The binder, an antibody Fv, covered a stretch of β-strands on the UPF0250 protein SAMN05660831_01950 from Pseudomonadota, along with a neighbouring helix and several loops. This surface mixed aromatic, leucine and methionine side chains with charged and polar ones.

Target sequence: MSEEETAFEFPCTFPLKVMGSHDEAFESEVLALVRDHVGEPGEEAIQRRASRNGRYLSLTVTFTATSKAQLDDLYRALNASDRVLMTL

Starting design: VH: QVQLQQSGPRLVRPSQTLSLTCAISGDSIDKEFVGWSWIRQSPSRGLEWLGRTASGLGLPNEYAVSVKSRITVNPDTSRNQFTLQLNSVTPEDTALYYCAREAFKKRSTYFDYWGQGTLVTVSS VL: QSALTQPASVSGSPGQSITISCTGTSSDVRMSDYITWYQQHPDKAPKVLLYYVSKRISGVSSRFSGSKSGNTASLTISGLQAEDQADYHCSSLINPSRIVFGGGTKLTVL

This is the structural model for those sequences.
Amino acid sequence: MSEEETAFEFPCTFPLKVMGSHDEAFESEVLALVRDHVGEPGEEAIQRRASRNGRYLSLTVTFTATSKAQLDDLYRALNASDRVLMTL
Amino acid sequence: QVQLQQSGPRLVRPSQTLSLTCAISGDSIDKEFVGWSWIRQSPSRGLEWLGRTASGLGLPNEYAVSVKSRITVNPDTSRNQFTLQLNSVTPEDTALYYCAREAFKKRSTYFDYWGQGTLVTVSS
Amino acid sequence: QSALTQPASVSGSPGQSITISCTGTSSDVRMSDYITWYQQHPDKAPKVLLYYVSKRISGVSSRFSGSKSGNTASLTISGLQAEDQADYHCSSLINPSRIVFGGGTKLTVL
């Protein structure tokens, strides 16, 4: 079972979750960073949810991760963005 | 000051559902950038994160793979509380159960407020 | 069995420094830049000390510090005091649905 509680087995399906202000600039920036690191996500790979008060947007982008280095580079880029308030 | 107060039965029989409640004071269950989690602790497995609800952020509930088929965490906004339901329990579910507030950061979380703990024994 | 391995116990004398390690157990789980440390006294819930490897939570003594080298994070307690005797746990967020804890380290102050 690839989802046991031990370690990542690459390649694996990875559901990146990112939060920021509910605006097009945030979404566009995140999707550009994802594209640059892991490839263009198809529309089916993107889930959008507004926060309860509508001020924030949660993006879940599911992609195939090929290595720890790939994930680390993507998270480092997201962490450097002033538009990104939270990642999971 | 944020406080989490737990309640629920301490003895549950095998195959039944374990149900615990965590009441929140000094904060709102809908607070943004936090989650509300259940964590258990046993001598054999140490601390185990079980699942979270984060309704203030619009995030779906997340559950640990080991319990995903049996667990539900339900927020109750009107009472400012959240519950754990763990179905089909066995003696391996015997543990000290905690609720906790989960502070969300970039690629990190930590549990900054914890309930008092509830020792649940699953036994015939 | 945990993805994060800690020594079962460590000990030190008052005034000394001690270090508790937390090592990832798989080469594919090297996201340990985001290690969180907890202190747990007997019959009490854990209390968070540090996150992001080395950032102290407000109100935590500067005697607690953290560092990371390779796949191992370390908690260092300087000027050891009797009240530091407790269990210490490391933790990491692996992905949105996976938070792991180390097995815990019992610190004894002699």
């Amino acid at each position: 079972m690839s989802e046991e509680e031990t370690a990542f087995e690459f390649p694996c399906t990875f559901p990146l979750k990112v939060m920021g202000s509910h605006d097009e600039a945030f979404e566009s920036e995140v999707l550009a960073l994802v594209r640059d690191h892991v490839g263009e996500p198809g529309e089916e790979a993107i889930q959008r949810r507004a926060s309860r008060n509508g001020r924030y947007l949660s993006l879940t982008v599911t992609f195939t991760a090929t290595s720890k280095a790939q994930l680390d580079d993507l998270y480092r880029a997201l962490n450097a963005s002033d538009r990104v308030l939270m990642t999971l | 000051q944020v406080q989490l107060q737990q309640s629920g039965p301490r003895l549950v029989r095998p195959s039944q559902t374990l149900s615990l409640t965590c009441a929140i004071s000094g904060d709102s269950i809908d607070k943004e950038f936090v989650g509300w989690s259940w964590i258990r602790q046993s001598p054999s497995r140490g601390l185990e994160w079980l699942g979270r609800t984060a309704s203030g952020l619009g995030l779906p509930n997340e559950y640990a793979v080991s319990v995903k088929s049996r667990i539900t965490v339900n927020p109750d906004t009107s009472r400012n509380q959240f519950t754990l339901q763990l179905n089909s329990v066995t003696p391996e579910d015997t543990a000290l159960y905690y609720c906790a507030r989960e502070a969300f950061k970039k690629r990190s979380t930590y549990f900054d407020y914890w309930g008092q703990g509830t020792l649940v024994t699953v036994s015939s | 069995q945990s993805a994060l391995t800690q020594p079962a116990s460590v000990s030190g004398s008052p005034g000394q420094s001690i270090t508790i390690s937390c090592t990832g157990t798989s080469s594919d789980v090297r996201m340990s830049d985001y290690i969180t440390w907890y202190q747990q006294h007997p019959d009490k819930a854990p209390k968070v000390l540090l996150y992001y490897v080395s950032k102290r939570i407000s109100g935590v003594s500067s005697r607690f510090s953290g560092s990371k080298s390779g796949n191992t994070a370390s908690l260092t307690i300087s000027g050891l005091q009797a009240e530091d005797q407790a269990d210490y746990h490391c933790s990491s967020l692996i992905n949105p649905s996976r938070i792991v804890f180390g097995g815990g380290t019992k610190l004894t102050v002699l």

All structures and outcomes here were computed, and none was measured. Binder residues carry H: or L: for the heavy or light chain, target residues have no prefix, and numbering is sequential along each chain.

## Variant 1: H:Glu32→Phe

With H:Glu32→Phe made in CDR-H1, recognition of the target was predicted to continue about unaltered. The glutamate had hydrogen-bonded to Asn53 and rested against Tyr56. Phenylalanine kept Tyr56 and exchanged the hydrogen bond for contact with Ser51, apparently an even trade. The starting design remained the current lead.

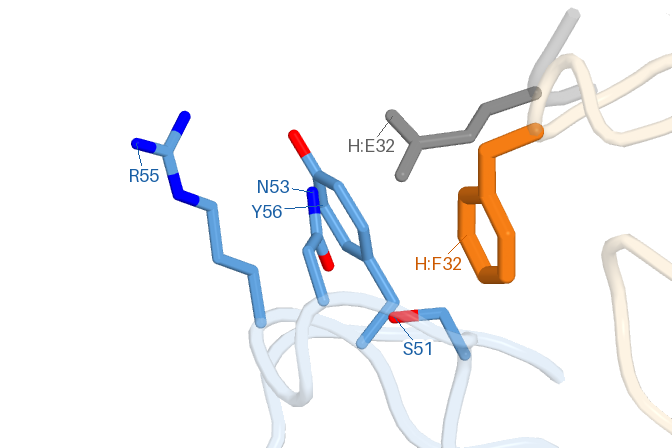
H:Glu32→Phe beside Ser51, Asn53, Arg55 and Tyr56, with the old side chain gray, the new one orange and target residues blue. The close-ups each come from a single predicted structure, whose polar contacts are dashed; some don't hold up in repeat predictions, and the text doesn't count them.

## Variant 2: H:Gly58→Asn

Logged H:Gly58→Asn against the current lead: predicted better. This CDR-H2 glycine had offered only a backbone hydrogen bond to Arg49. Asparagine retained it, added bonds to Arg49 and the Ala50 backbone, and lay against Ser51. Its amide, both donor and acceptor, probably suited this polar stretch of strand. The substitution was carried forward.

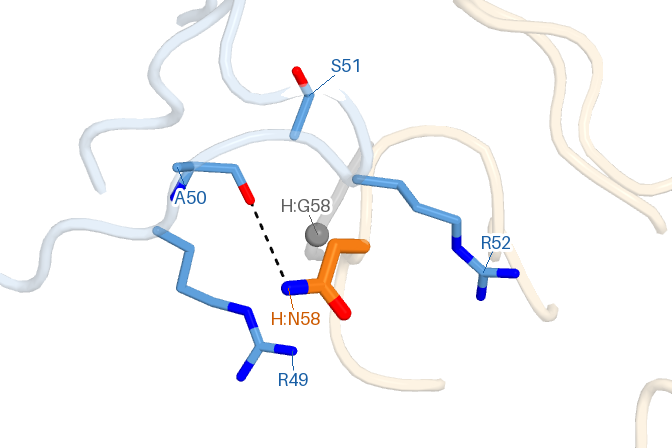
H:Gly58→Asn with Arg49, Ala50, Ser51 and Arg52.

## Variant 3: L:Tyr34→Phe

Change: L:Tyr34→Phe, in CDR-L1. Predicted hold on the target: neither tighter nor looser. Tyrosine had touched Tyr75 and hydrogen-bonded to Asn79 and Thr87, whereas phenylalanine, lacking the hydroxyl, made no lasting contact. Those bonds seemed to contribute little overall. Tyrosine stayed.

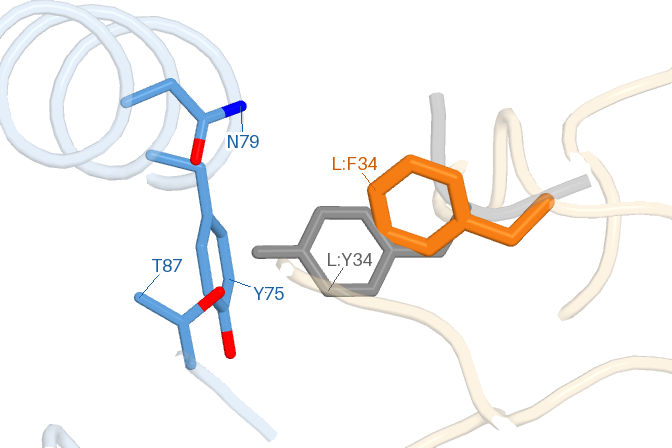
L:Tyr34→Phe near Tyr75, Asn79 and Thr87.

## Variant 4: H:Leu57→Gln and L:Arg30→Phe

Looked at H:Leu57→Gln with L:Arg30→Phe. Predicted call: enhanced binding. In CDR-H2, glutamine kept leucine's contact with Met19 but left Met86. In CDR-L1, arginine had lain against Phe14, Leu71 and Tyr75, while phenylalanine joined the rings of Phe8 and Phe14. H:Lys105 gained a backbone bond with Thr87, and H:Asn58 lost its bonds to Arg49. Both substitutions were kept, though this comparison could not separate them.

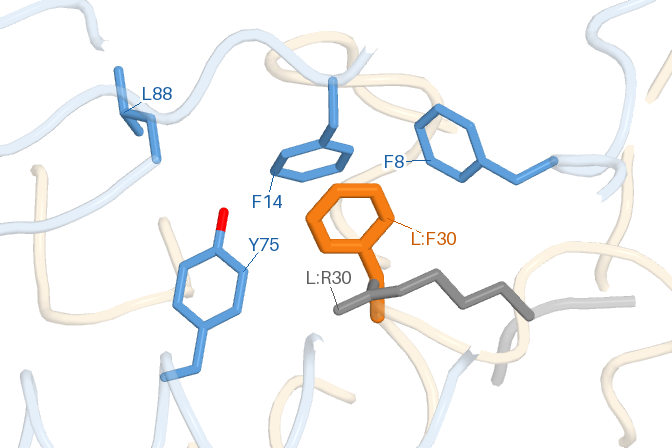
L:Arg30→Phe with Phe8, Phe14, Tyr75 and Leu88, the old binder overlaid on the new pose.

## Variant 5: H:Phe104→Leu

With H:Phe104→Leu in CDR-H3, recognition was expected to stay much the same. The ring had spanned Met86 and Leu88, and leucine reached only Met86, which H:Gln57 now also touched. A smaller hydrophobic group seemed sufficient, but the current lead kept phenylalanine.

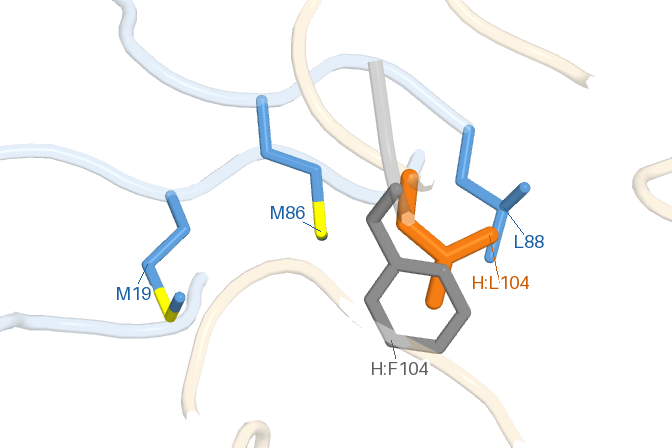
H:Phe104→Leu beside Met19, Met86 and Leu88.

## Variant 6: L:Tyr34→His

Logged L:Tyr34→His against the current lead: predicted worse. Tyrosine by now only grazed Tyr75 and Asn79, and histidine settled against Tyr75, so the local contacts did not explain the decline. Elsewhere, H:Lys105 and H:Lys106 lost bonds to the backbones of Thr87 and Val84, respectively. Histidine was dropped.

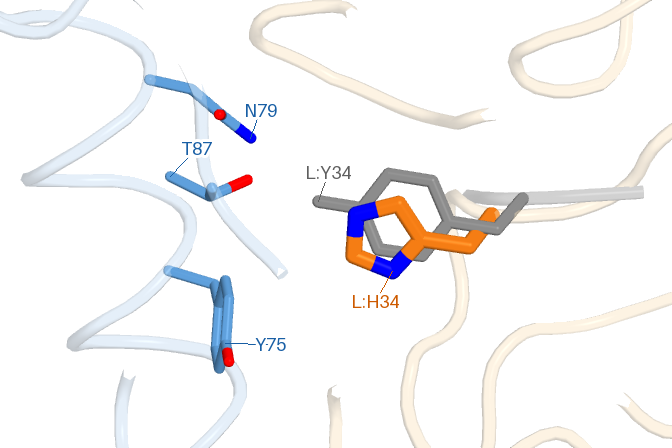
L:Tyr34→His near Tyr75, Asn79 and Thr87.

## Variant 7: L:Ser97→Thr

Change: L:Ser97→Thr, in CDR-L3. Modelled hold on the target: far looser. Both residues touched Leu88, but the heavy chain lost contacts with Arg49, Arg55 and Thr87. Threonine's extra methyl might have crowded the loop, although the contacts gave no clear reason for so large a drop. Serine stayed.

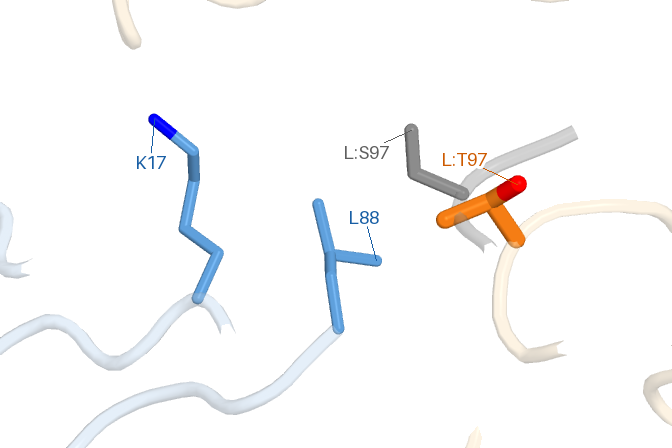
L:Ser97→Thr with Lys17 and Leu88.

## Variant 8: Substitutions in four loops

Looked at H:Phe33→Trp, H:Phe104→Val, L:Phe30→Ile and L:Ser97→Asp together. Predicted call: greatly reduced binding. H:Phe33 had covered Met19, Tyr56, Leu85 and Met86, H:Phe104 had met Met86 and Leu88, L:Phe30 had touched Phe8 and Phe14, and L:Ser97 had sat against Leu88. The variant could not be placed reliably, so its contacts were unknown. Reshaping three hydrophobic contacts while putting a charge beside a leucine was plausibly too disruptive, but no single substitution could be blamed. None was kept.

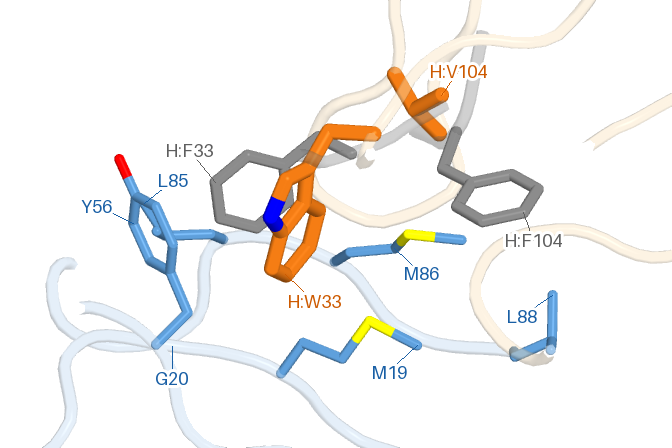
H:Phe33→Trp and H:Phe104→Val with Met19, Gly20, Tyr56, Leu85, Met86 and Leu88.

## Variant 9: H:Phe33→Ser

Once H:Phe33→Ser was made in CDR-H1, predicted recognition deteriorated. The ring had lain across Met19, Tyr56, Leu85 and Met86, whereas serine only brushed Met86. A small polar side chain probably left this hydrophobic patch poorly covered. Phenylalanine was retained.

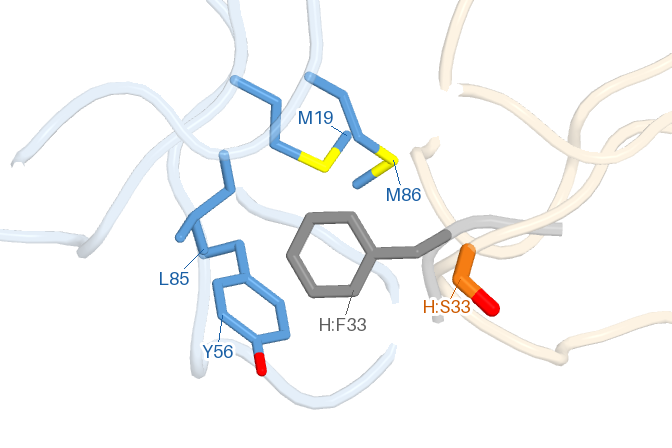
H:Phe33→Ser beside Met19, Tyr56, Leu85 and Met86.

## Variant 10: H:Ser55→Asp and H:Ser108→Gln

Logged H:Ser55→Asp plus H:Ser108→Gln against the current lead: predicted far worse. Aspartate turned a glancing contact with Arg52 into a salt bridge, while glutamine lost serine's faint contact with Thr87. Backbone bonds from H:Gly56 to Arg52 and H:Lys105 to Thr87 disappeared. Disturbed loop geometry may have outweighed the charge pairing, with either substitution responsible. Both were dropped.

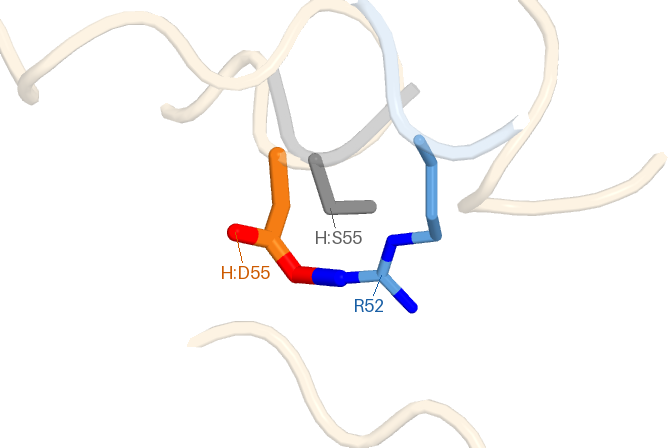
H:Ser55→Asp next to Arg52.

## Variant 11: H:Arg107→Gly

Change: H:Arg107→Gly, in CDR-H3. Computed hold on the target: looser. Arginine had formed a salt bridge with Asp72, leaned on Tyr75 and bonded to Thr87 through its backbone. Glycine made only backbone bonds, to Asn79 and Thr87. Losing the side chain while making the loop more flexible was a likely cost. The current lead was unchanged.

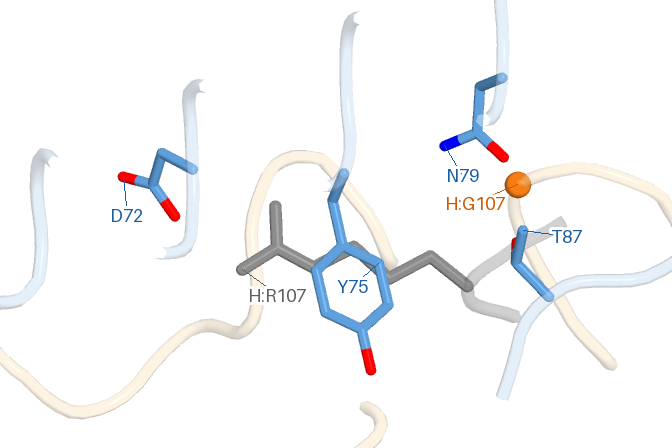
H:Arg107→Gly with Asp72, Tyr75, Asn79 and Thr87.

## Variant 12: L:Phe30→Arg

Looked at L:Phe30→Arg, restoring the starting residue. Predicted call: enhanced binding. Phenylalanine had touched Phe8 and Phe14, while arginine lay along Phe8, Phe10 and Lys68, despite the lysine's like charge. In CDR-H2, H:Gln57 gained a hydrogen bond to Ser58 and H:Asn58 recovered its backbone bond to Arg49.

This became the current lead. It differed from variant 2 only by H:Leu57→Gln, which suggested that glutamine had driven the gain in variant 4.

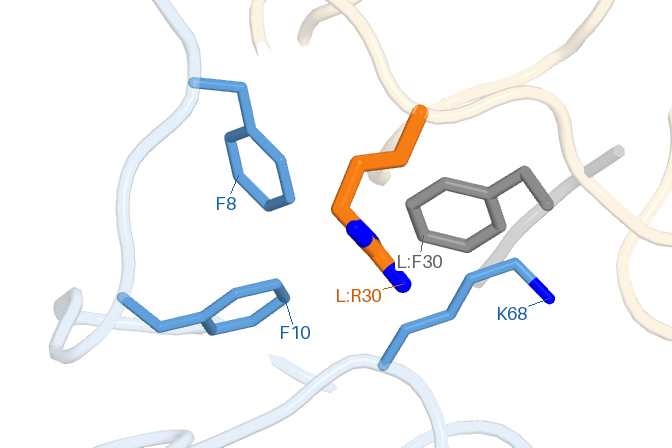
L:Phe30→Arg with Phe8, Phe10 and Lys68, the old binder overlaid on the new pose.

## Variant 13: Substitutions across both chains

With H:Ser55→Val, H:Arg107→Pro, L:Ser32→Leu and L:Asn95→Gly made together, recognition was predicted to improve. Valine rested against Arg52, which serine had only skimmed. Proline gave up arginine's contacts with Asp72, Tyr75 and Thr87 and sat against Asn79. Neither L:Ser32 nor its replacement engaged the target consistently. L:Gly95 traded asparagine's packing against Phe14 for faint contacts with Phe8, Phe14 and Tyr75.

The Asp72 salt bridge was therefore dispensable in this setting. Proline may have stiffened a loop that glycine had loosened, but no substitution could be credited alone. All four were carried forward.

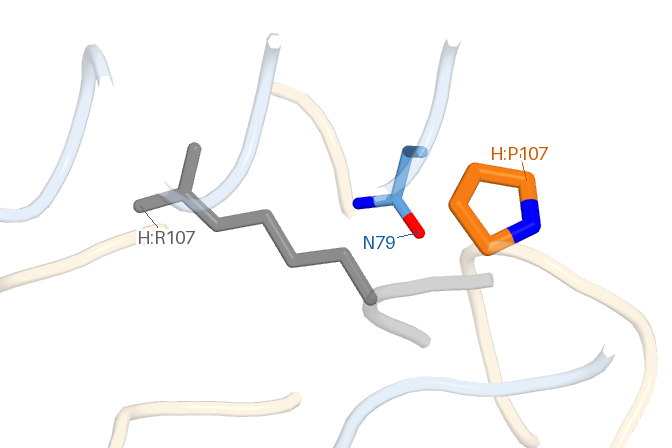
H:Arg107→Pro beside Asn79, the old binder overlaid on the new pose.

## Variant 14: H:Phe104→Leu and L:Arg30→Val

Logged H:Phe104→Leu plus L:Arg30→Val against the current lead: predicted about equivalent. Leucine preserved the ring's contacts with Met86 and Leu88. Arginine, which by now touched Tyr75 and hydrogen-bonded to Asp72 and Leu88, gave way to a valine whose backbone bonded to Lys68. Gains elsewhere, including a salt bridge from H:Asp30 to Arg52, may have compensated. Neither substitution was adopted.

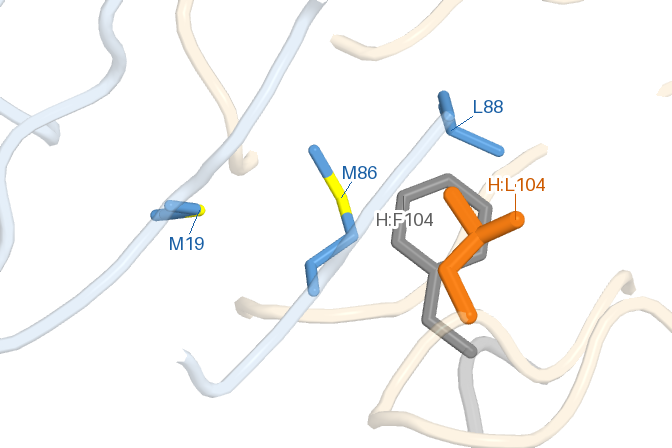
H:Phe104→Leu with Met19, Met86 and Leu88.

## Variant 15: H:Phe33→Tyr and H:Asn58→Met

Change: H:Phe33→Tyr with H:Asn58→Met. Predicted hold on the target: far looser. Tyrosine kept Tyr56 and Leu85 but exchanged Met86 for Met19. Methionine lay along Arg49, Ala50 and Ser51 without asparagine's hydrogen bonds to the first two, and H:Glu62 lost its salt bridge with Lys17. The missing amide, a hydroxyl on the hydrophobic patch, or both could have been responsible. The pair was rejected.

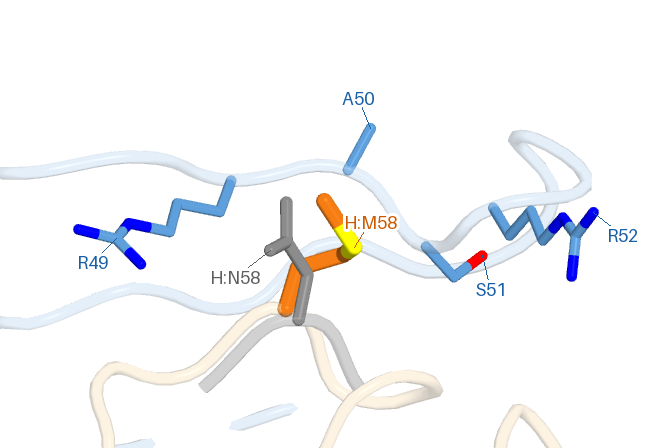
H:Asn58→Met along Arg49, Ala50, Ser51 and Arg52.

## The resulting design and the target's preferences

Variant 13 was the best overall, with a confidently modelled interface and predicted binding far better than the start's. It carried H:Ser55→Val, H:Leu57→Gln, H:Gly58→Asn, H:Arg107→Pro, L:Ser32→Leu and L:Asn95→Gly.

Final sequence: VH: QVQLQQSGPRLVRPSQTLSLTCAISGDSIDKEFVGWSWIRQSPSRGLEWLGRTAVGQNLPNEYAVSVKSRITVNPDTSRNQFTLQLNSVTPEDTALYYCAREAFKKPSTYFDYWGQGTLVTVSS VL: QSALTQPASVSGSPGQSITISCTGTSSDVRMLDYITWYQQHPDKAPKVLLYYVSKRISGVSSRFSGSKSGNTASLTISGLQAEDQADYHCSSLIGPSRIVFGGGTKLTVL

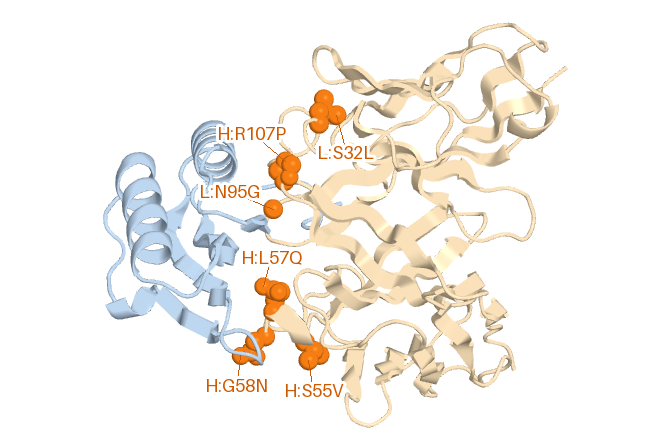
The final complex, with the target pale blue, the binder pale orange and side chains that differ from the start as orange spheres.

The predictions favored hydrophobic cover over Tyr56, Leu85, Met86 and Leu88, with phenylalanine at H:33 and either phenylalanine or leucine at H:104. In CDR-H2 they favored amides: asparagine at H:58 beside Arg49 and Ala50, and glutamine at H:57 beside Met19 and Ser58. H:Lys106 bonded to the target backbone at Asn79, Ser81 and Val84, while L:Val29 and L:Pro96 covered the aromatic patch around Phe8, though none of these three was varied. At L:30, arginine was preferred to phenylalanine, while H:32 and L:34 tolerated phenylalanine. H:Val55, H:Pro107, L:Leu32 and L:Gly95 were supported only as a set.

The predictions disfavored serine at H:33, glycine at H:107, histidine at L:34 and especially threonine at L:97. They also argued against reshaping several hydrophobic contacts at once, and against pairing H:Asp55 with H:Gln108 or H:Tyr33 with H:Met58.